Biochemist: The target is a BLUF domain-containing protein from Betaproteobacteria.

Target sequence: MKLTRLIYASTLAEPMSKADVEQILAASRQRNNDLGITGYLCVSPSHALQCLEGGRHSVNKLYNHIVRDSRHADVTLLRYIEAWRRLFPVWDMGFTPDLSTAAPQSARWHDESGFNPYLVESDLVENVIEALCERSERVELRA

Starting minibinder: MSFAERAFEVLEEAAKRFGVDSEKWEEVREEVKRLIESGDEEILYPIYKGARKLGFSMKQLRALAKELDRLL

This is the structural model for those sequences.
């Protein structure tokens, strides 16, 4: 089976509380395990950046559901490819709240509000989200 | 030996190293074999699903992923 990898950015209707995050992750992890989806979710107070990996039908069906979620708007597809392996194979849904502070330091990806995921080039966004995942893991190990 | 068979052996060796109970291993290994034989195009998916069912910690899953990357 060829994997579909889908990466999107969106604008949060409001900052997520810790309880909101826990609820979303619990539901996402159960659903993703049943559907064979893996991925990673990065948020800041204003934005989300998410990668979904899995079978074409499942990824598209989940994405269409995500687009209709009223907790965010301006859902913009940054990358959609067929891949031969997963970037986040160990995560039903990995997570970091540090999108704006843990993001790669590149001036072209920042505006007056900080890191802006809408500005990331399609062919670089995989590297960006992988770097966010790696940075988050290092912070957790120090704690 | 096929790539799938080598990946399965990596999982089996990791399960032994991490002290997975033999009864639990027998249950999970049959499910992993069925998923591989079903013709899933992404051949590492069954390995990771099996490892999660075996109760690998996140640290153990990351170690497994590094070993599997060496096959690629």
């Amino acid at each position: 089976m060829k994997l579909t990898r889908l990466i999107y950015a969106s604008t949060l209707a409001e900052p997520m509380s810790k309880a909101d995050v826990e609820q979303i992750l619990a539901a996402s992890r159960q659903r993703n395990n049943d559907l064979g989806i893996t991925g990673y979710l990065c948020v800041s107070p204003s934005h989300a950046l998410q990668c979904l990996e899995g079978g074409r039908h499942s990824v598209n069906k989940l994405y269409n559901h995500i687009v209709r979620d009223s907790r965010h708007a301006d859902v913009t597809l940054l990358r959609y490819i067929e891949a031969w392996r997963r970037l986040f194979p160990v995560w039903d849904m990995g997570f970091t709240p540090d999108l704006s502070t843990a993001a790669p330091q590149s001036a072209r990806w920042h505006d007056e509000s900080g890191f802006n995921p809408y500005l990331v080039e399609s062919d670089l966004v995989e590297n960006v989200i992988e770097a966010l995942c790696e940075r988050s893991e290092r912070v957790e190990l120090r704690a | 030996m096929s790539f799938a068979e080598r990946a399965f052996e990596v999982l089996e060796e990791a399960a032994k190293r991490f002290g997975v109970d033999s009864e639990k291993w027998e249950e999970v290994r049959e499910e992993v074999k069925r998923l591989i034989e079903s013709g899933d195009e992404e051949i590492l998916y069954p390995i990771y699903k099996g490892a999660r069912k075996l109760g690998f910690s996140m640290k153990q899953l990351r170690a497994l992923a590094k070993e599997l990357d060496r096959l690629l």

Structural biologist: All the structures and binding changes here are computed predictions, not measurements.

Biochemist: What does Leu61Ala + Ala65Glu do to the binder?

Structural biologist: Predicted binding is reduced. In helix 4, Leu61 rests against target Val90, which Ala65 just grazes. The variant has no reliable placement, but shrinking one side chain and charging the other plausibly spoils that nonpolar contact. The starting design remains the baseline, which changes only when predicted binding improves.

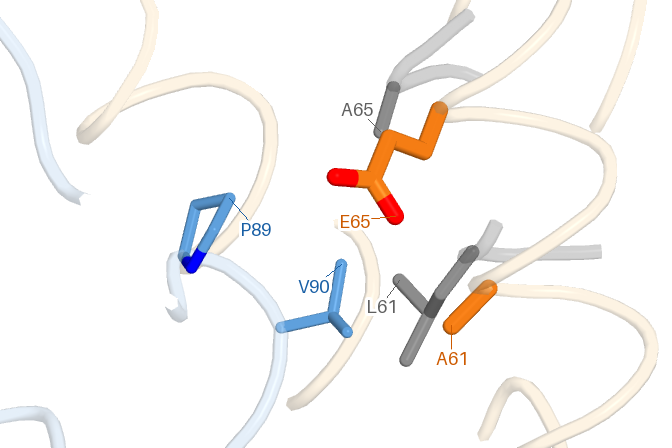
Leu61Ala + Ala65Glu near target Pro89 and Val90, with old side chains gray, new ones orange and target residues blue. Only one of the repeated predictions is pictured each time, with dashes for its possible hydrogen bonds; the description keeps to bonds found in a majority of the models.

Biochemist: How about Glu41Asp + Glu42Leu + Tyr48Met?

Structural biologist: It is a poorer predicted binder, with an uncertain position on the target. In the baseline, loop residue Glu41 touches target Met1, while Glu42 touches target Leu3 and forms a salt bridge with target Arg86. Tyr48, in helix 3, covers target Pro89 and Val90. Losing either the salt bridge or the ring could matter.

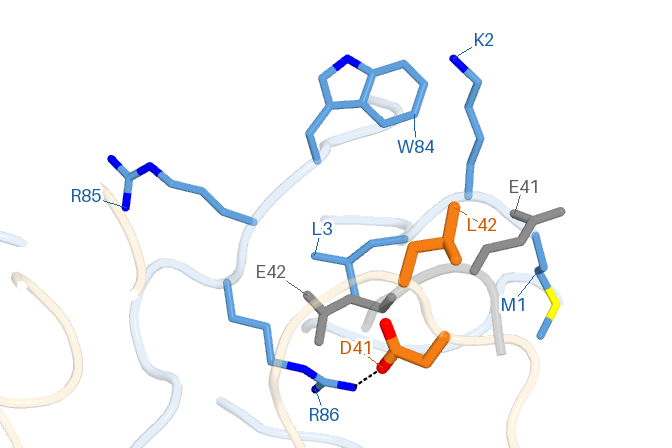
Glu41Asp and Glu42Leu beside target Met1, Leu3 and Arg86.

Biochemist: And Leu61Phe + Asp69Glu?

Structural biologist: Predicted affinity decreases. Phenylalanine may be too bulky where leucine meets target Val90, and Asp69, farther along helix 4, only skims target Arg85. Without a dependable model of the complex, I cannot separate the two.

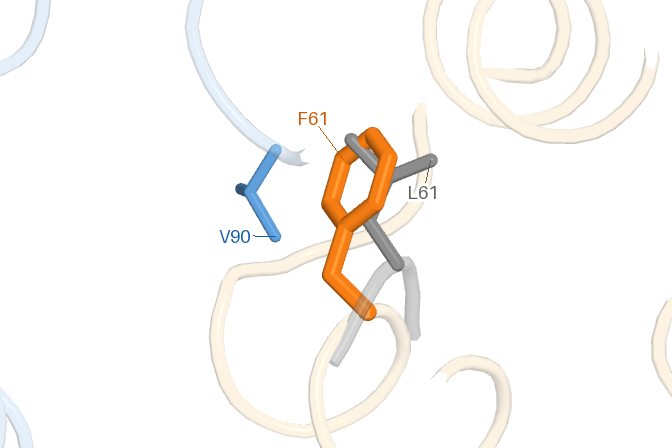
Leu61Phe beside target Val90.

Biochemist: What happens with Glu41Gln + Glu42Lys + Lys49Ala?

Structural biologist: That is expected to hurt. The loop loses its acids at 41 and 42, with lysine replacing the partner of target Arg86, and helix 3 gives up the lysine that brushes target Asn33. Repulsion is plausible, though the variant's placement is unresolved.

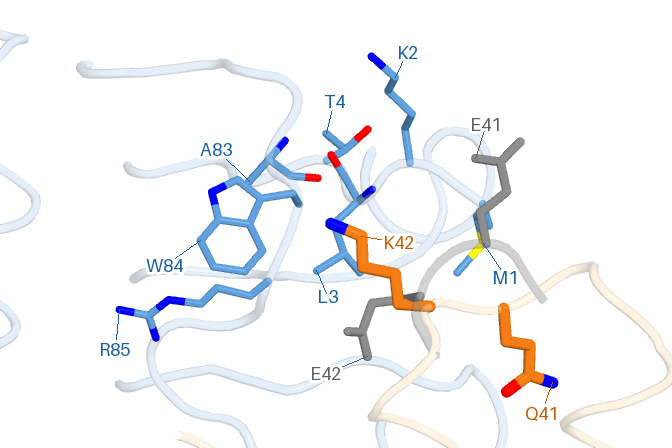
Glu41Gln and Glu42Lys, overlaid on the baseline pose, near target Met1, Leu3 and Arg85.

Biochemist: What about Asp40Trp + Glu41Met + Arg62Met?

Structural biologist: Predicted binding is reduced. Asp40 and Glu41 sit by target Met1, and Arg62, in helix 4, lightly touches target Val90 and Glu137. Hydrophobic replacements might suit the loop poorly, but there is no trustworthy complex to show it.

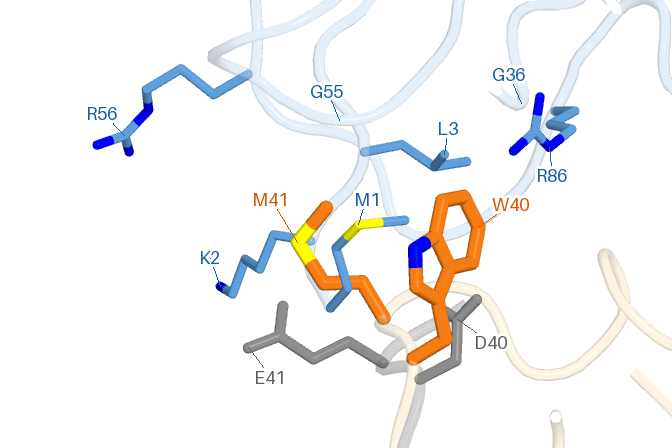
Asp40Trp and Glu41Met, overlaid on the baseline pose, near target Met1, Leu3 and Arg86.

Biochemist: And Glu41Asp + Glu42Lys?

Structural biologist: Predicted affinity falls, and the binding mode is again unclear. Position 41 stays acidic, so the charge reversal facing target Arg86 is the likelier cause, although shortening the side chain by target Met1 could contribute.

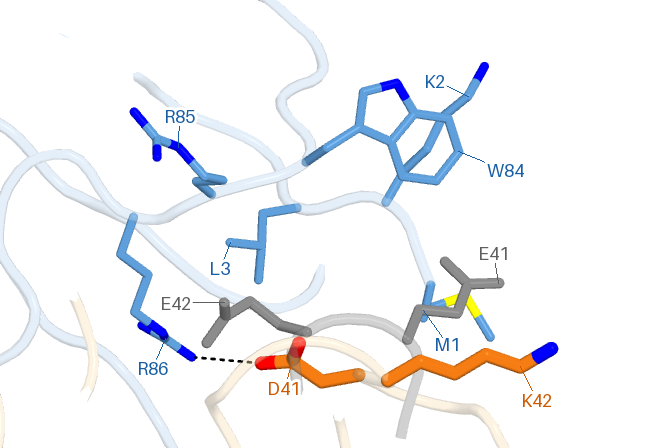
Glu41Asp and Glu42Lys near target Met1, Leu3 and Arg86.

Biochemist: How does Arg52Lys + Arg62Leu fare?

Structural biologist: Predicted binding is greatly improved, and this becomes the baseline. In helix 3, Lys52 keeps the salt bridge to target Asp92, trading a hydrogen bond to the target's Pro89 backbone for contact with its Val90. Leu62 nestles against target Glu137, Glu140 and Leu141, probably suiting that leucine and the glutamates' nonpolar stems.

Elsewhere, binder Tyr45, Met58 and Lys59 gain contacts with target Thr38, Glu140 and Leu141, respectively. The whole interface seems to seat better, and neither mutation can take sole credit.

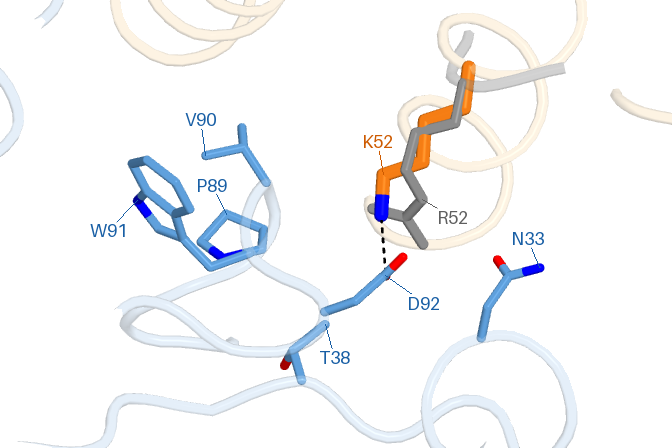
Arg52Lys near target Pro89, Val90 and Asp92.

Biochemist: What does Leu62Met + Ala65Gly do?

Structural biologist: It is expected to hurt. Met62 keeps leucine's partners and also reaches target Trp91, while Gly65 loses a faint touch on target Val90. The contacts hardly explain the decline; glycine may destabilize helix 4.

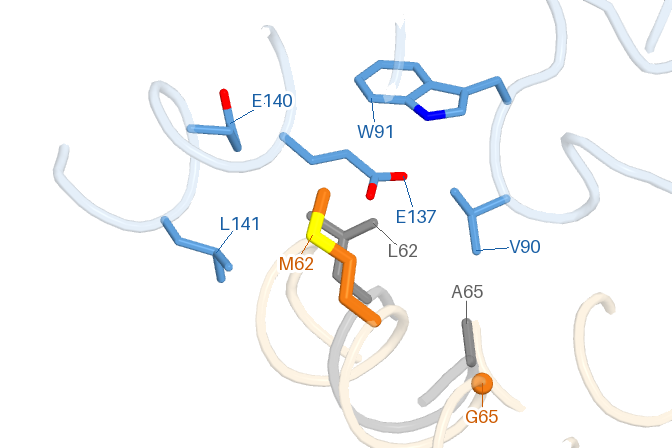
Leu62Met + Ala65Gly near target Val90, Trp91, Glu137, Glu140 and Leu141.

Biochemist: And Leu44Glu + Ala63Arg?

Structural biologist: This is a better predicted binder, so both mutations carry forward. Neither original residue has a stable target contact. Now Glu44, in helix 3, forms a salt bridge with target Arg85, while Arg63, in helix 4, grazes target Leu141. The charge pair is the more plausible contributor.

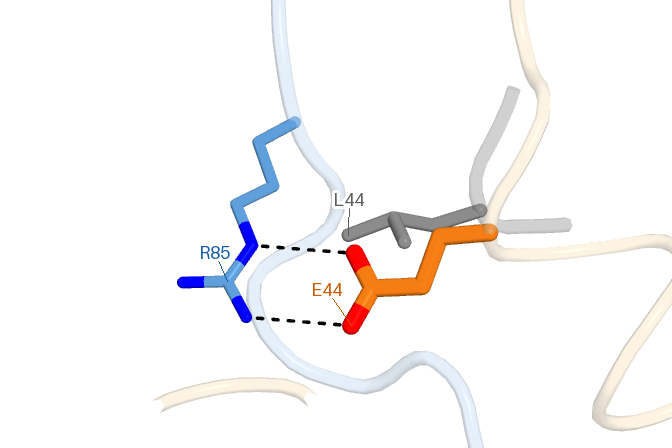
Leu44Glu beside target Arg85.

Biochemist: What about Tyr45Phe + Asp69Glu?

Structural biologist: Predicted affinity decreases. Phe45 lies against target Gly36, Thr38 and Arg86, just as tyrosine does. Asp69 pairs with target Arg85 in this baseline, and Glu69 loses that salt bridge. Either that loss or the missing tyrosine hydroxyl could be responsible.

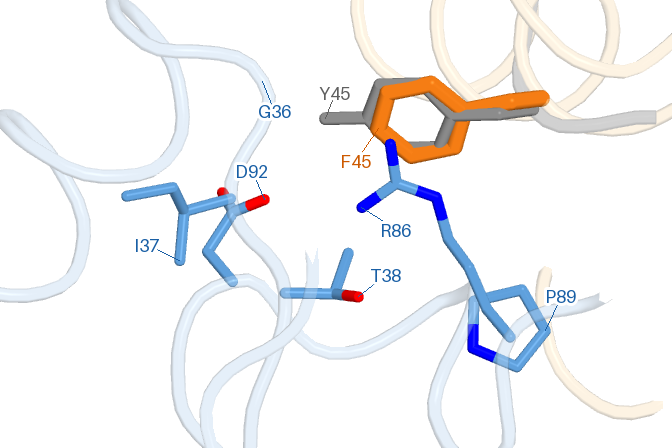
Tyr45Phe near target Gly36, Thr38 and Arg86.

Biochemist: How does Glu42Leu + Tyr48His + Met58Phe come out?

Structural biologist: Predicted binding is sharply reduced, and no convincing complex emerges. Position 42 loses the charge that pairs with target Arg86, and a smaller, polar ring replaces the tyrosine over target Pro89 and Val90. In helix 4, rigid phenylalanine replaces the flexible methionine fitted against target Val90, Trp91 and Glu140. Any of these could be costly.

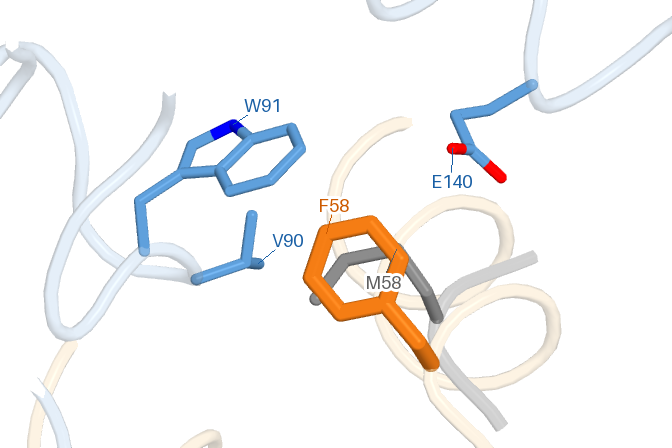
Met58Phe near target Val90, Trp91 and Glu140.

Biochemist: And Lys49Asp + Asp69Glu?

Structural biologist: It is a poorer predicted binder. Lys49 donates a hydrogen bond to the backbone of target Asn33, which aspartate's side chain cannot replace. Glu69 keeps the salt bridge to target Arg85 this time, so suspicion falls on position 49.

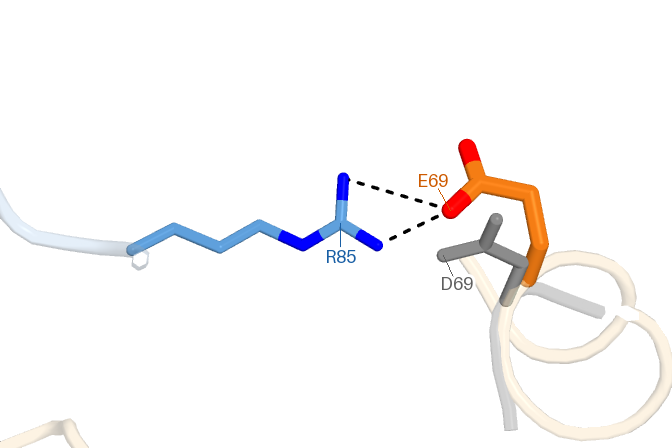
Asp69Glu beside target Arg85.

Biochemist: What happens with Asp40Glu + Glu44Leu + Leu72Pro?

Structural biologist: Predicted affinity drops. Leu44 only brushes target Arg85 where glutamate makes a salt bridge, and Pro72, at the binder's C terminus, loses contact with that same arginine. Position 40 slips off target Met1, and Tyr45 off target Thr38. A looser hold on the arginine is a reasonable explanation.

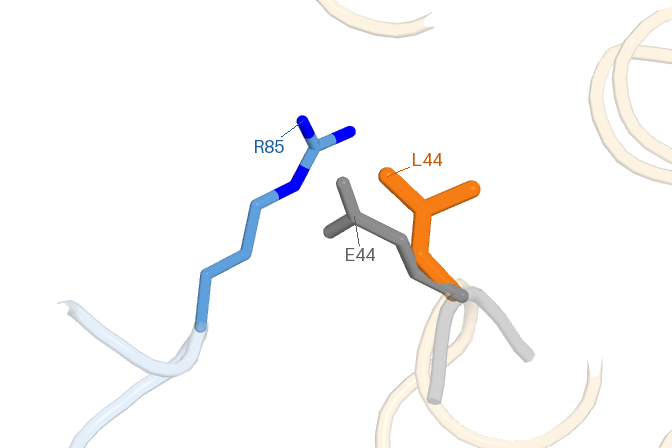
Glu44Leu beside target Arg85.

Biochemist: How about Tyr45Trp + Leu61Ala + Leu62Glu?

Structural biologist: That is expected to hurt badly. The variant cannot be placed reliably, so I infer from the baseline. Tryptophan may crowd target Gly36, Thr38 and Arg86, alanine offers less to target Val90, and Glu62 puts negative charge beside target Glu137 and Glu140.

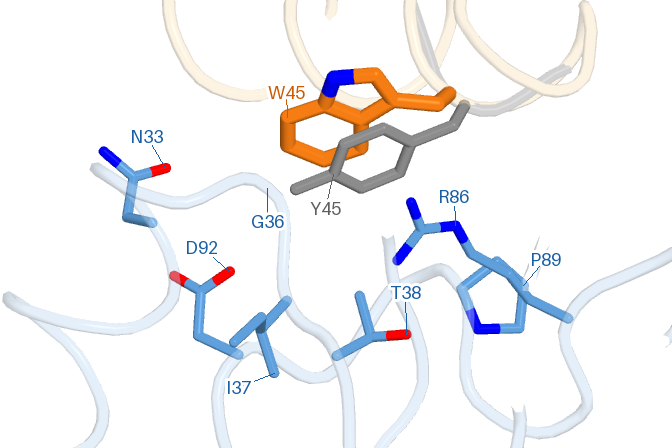
Tyr45Trp, overlaid on the baseline pose, near target Gly36, Thr38 and Arg86.

Biochemist: And Lys59Gly + Asp69Glu?

Structural biologist: Predicted binding is reduced. From helix 4, Lys59 leans on target Leu141 and hydrogen-bonds to the backbone there and at target Ala143. Glycine retains only glancing contacts with target Glu140 and Leu141. Positions 69 and 72 also let go of target Arg85, so both ends of this helix may suffer.

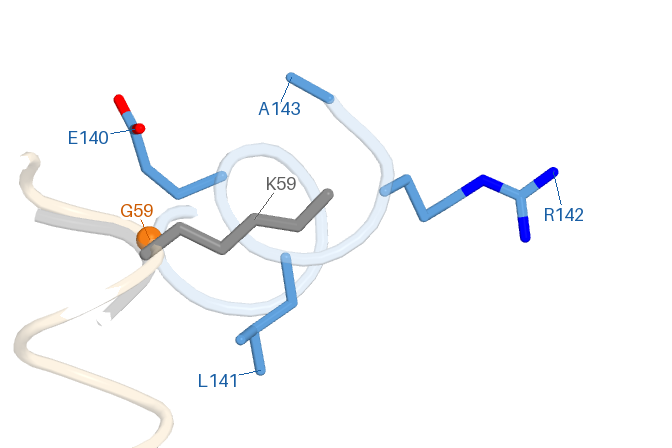
Lys59Gly near target Glu140, Leu141 and Ala143.

Biochemist: What does Glu42Asp + Ile43Pro do?

Structural biologist: Predicted affinity increases, making this the baseline. The shorter Asp42 keeps the salt bridge with target Arg86 and also nestles against it. Pro43 grazes target Met1, where isoleucine has no lasting contact. Proline often suits a helix's first turn and may steady the start of helix 3.

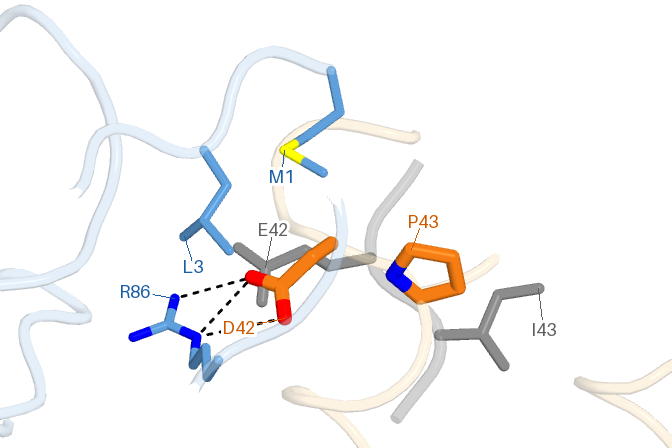
Glu42Asp + Ile43Pro near target Met1, Leu3 and Arg86.

Biochemist: What about Glu44Gly + Lys66Ile?

Structural biologist: It is a much poorer predicted binder. Gly44 loses the salt bridge to target Arg85, and Leu72 comes away from target Trp84 and Arg85. In helix 4, Ile66 skims target Leu141 much as lysine does. That points toward position 44, where glycine may also loosen the helix.

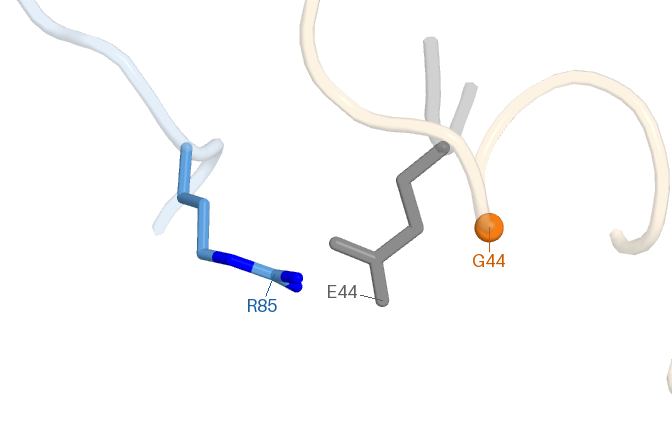
Glu44Gly beside target Arg85.

Biochemist: And Ser57Thr + Asp69Glu + Leu72Arg?

Structural biologist: The combination is expected to help and becomes the baseline. Loop position 57 stays clear of the target, and Glu69 preserves the salt bridge with target Arg85. Arg72 lies against that arginine despite their like charges, giving up leucine's contact with target Trp84.

These contacts do not explain the gain, but a rearrangement might. Binder Glu41 takes over the salt bridge to target Arg86, while Asp42 shifts onto target Trp84 and forms a backbone-to-backbone hydrogen bond with it. Meanwhile, Met58 leaves target Val90.

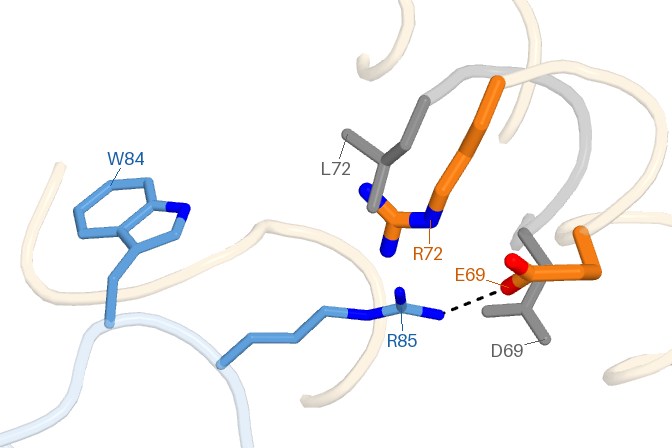
Asp69Glu and Leu72Arg near target Trp84 and Arg85.

Biochemist: How does Leu61Met + Leu62His fare?

Structural biologist: Predicted affinity decreases steeply. Met61 engages target Val90 more fully than leucine now does, but His62 loses target Glu140 while keeping target Glu137 and Leu141. Met58 also leaves that Glu140, and Lys59 and Lys66 stop resting on that Leu141. The polar ring may unseat helix 4, although its effect is not isolated.

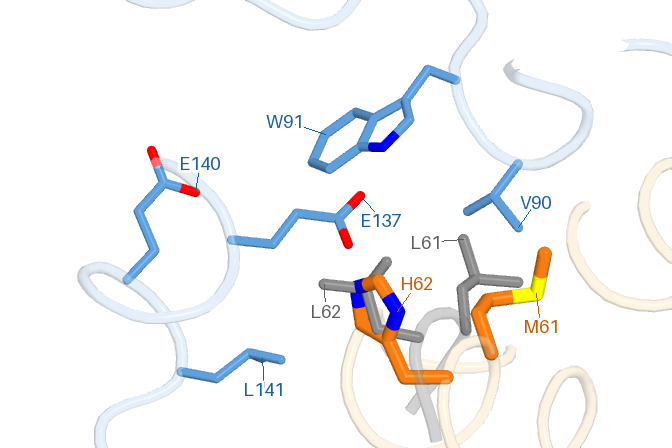
Leu61Met + Leu62His near target Val90, Trp91, Glu137, Glu140 and Leu141.

Biochemist: Which design comes out best overall?

Structural biologist: The one carrying Glu42Asp + Ile43Pro + Leu44Glu + Arg52Lys + Ser57Thr + Arg62Leu + Ala63Arg + Asp69Glu + Leu72Arg. Its predicted binding is far better than the starting design's, and its interface is modelled with confidence.

Final sequence: MSFAERAFEVLEEAAKRFGVDSEKWEEVREEVKRLIESGDEDPEYPIYKGAKKLGFTMKQLLRLAKELERLR

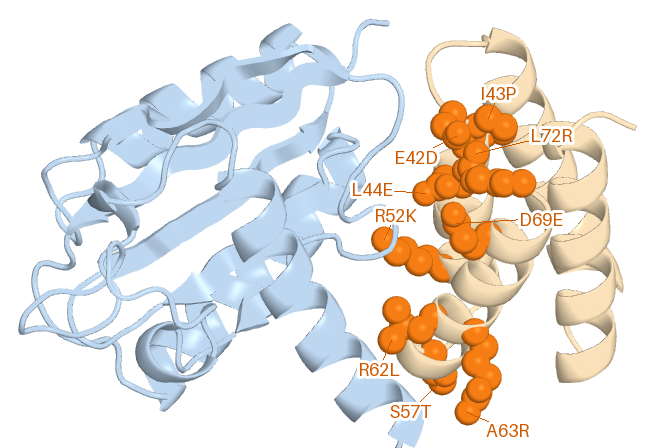
The final complex, with the target pale blue, the binder pale orange and side chains that differ from the start as orange spheres.

Biochemist: So what does this target want from a binder?

Structural biologist: The predictions favor acids facing target Arg85 and Arg86: glutamate at binder positions 41 and 44, either acid at 69, and aspartate at 42, which ends up against target Trp84. They favor keeping Tyr45 over target Gly36, Thr38 and Arg86, and Tyr48 over target Pro89 and Val90. Lysines suit positions 49, 52 and 59, where they reach target backbone atoms, with Lys52 also pairing with target Asp92.

In helix 4, they favor Met58 against target Trp91 and Glu140, leucine retained at 61, and Leu62 against target Glu137, Glu140 and Leu141, with Lys66 alongside.

Because every variant combines mutations, these preferences remain inferences. The predictions argue against removing the acid at 42 or 44, putting glutamate or histidine at 62, replacing the interface tyrosines, or introducing glycine into the contacting helices.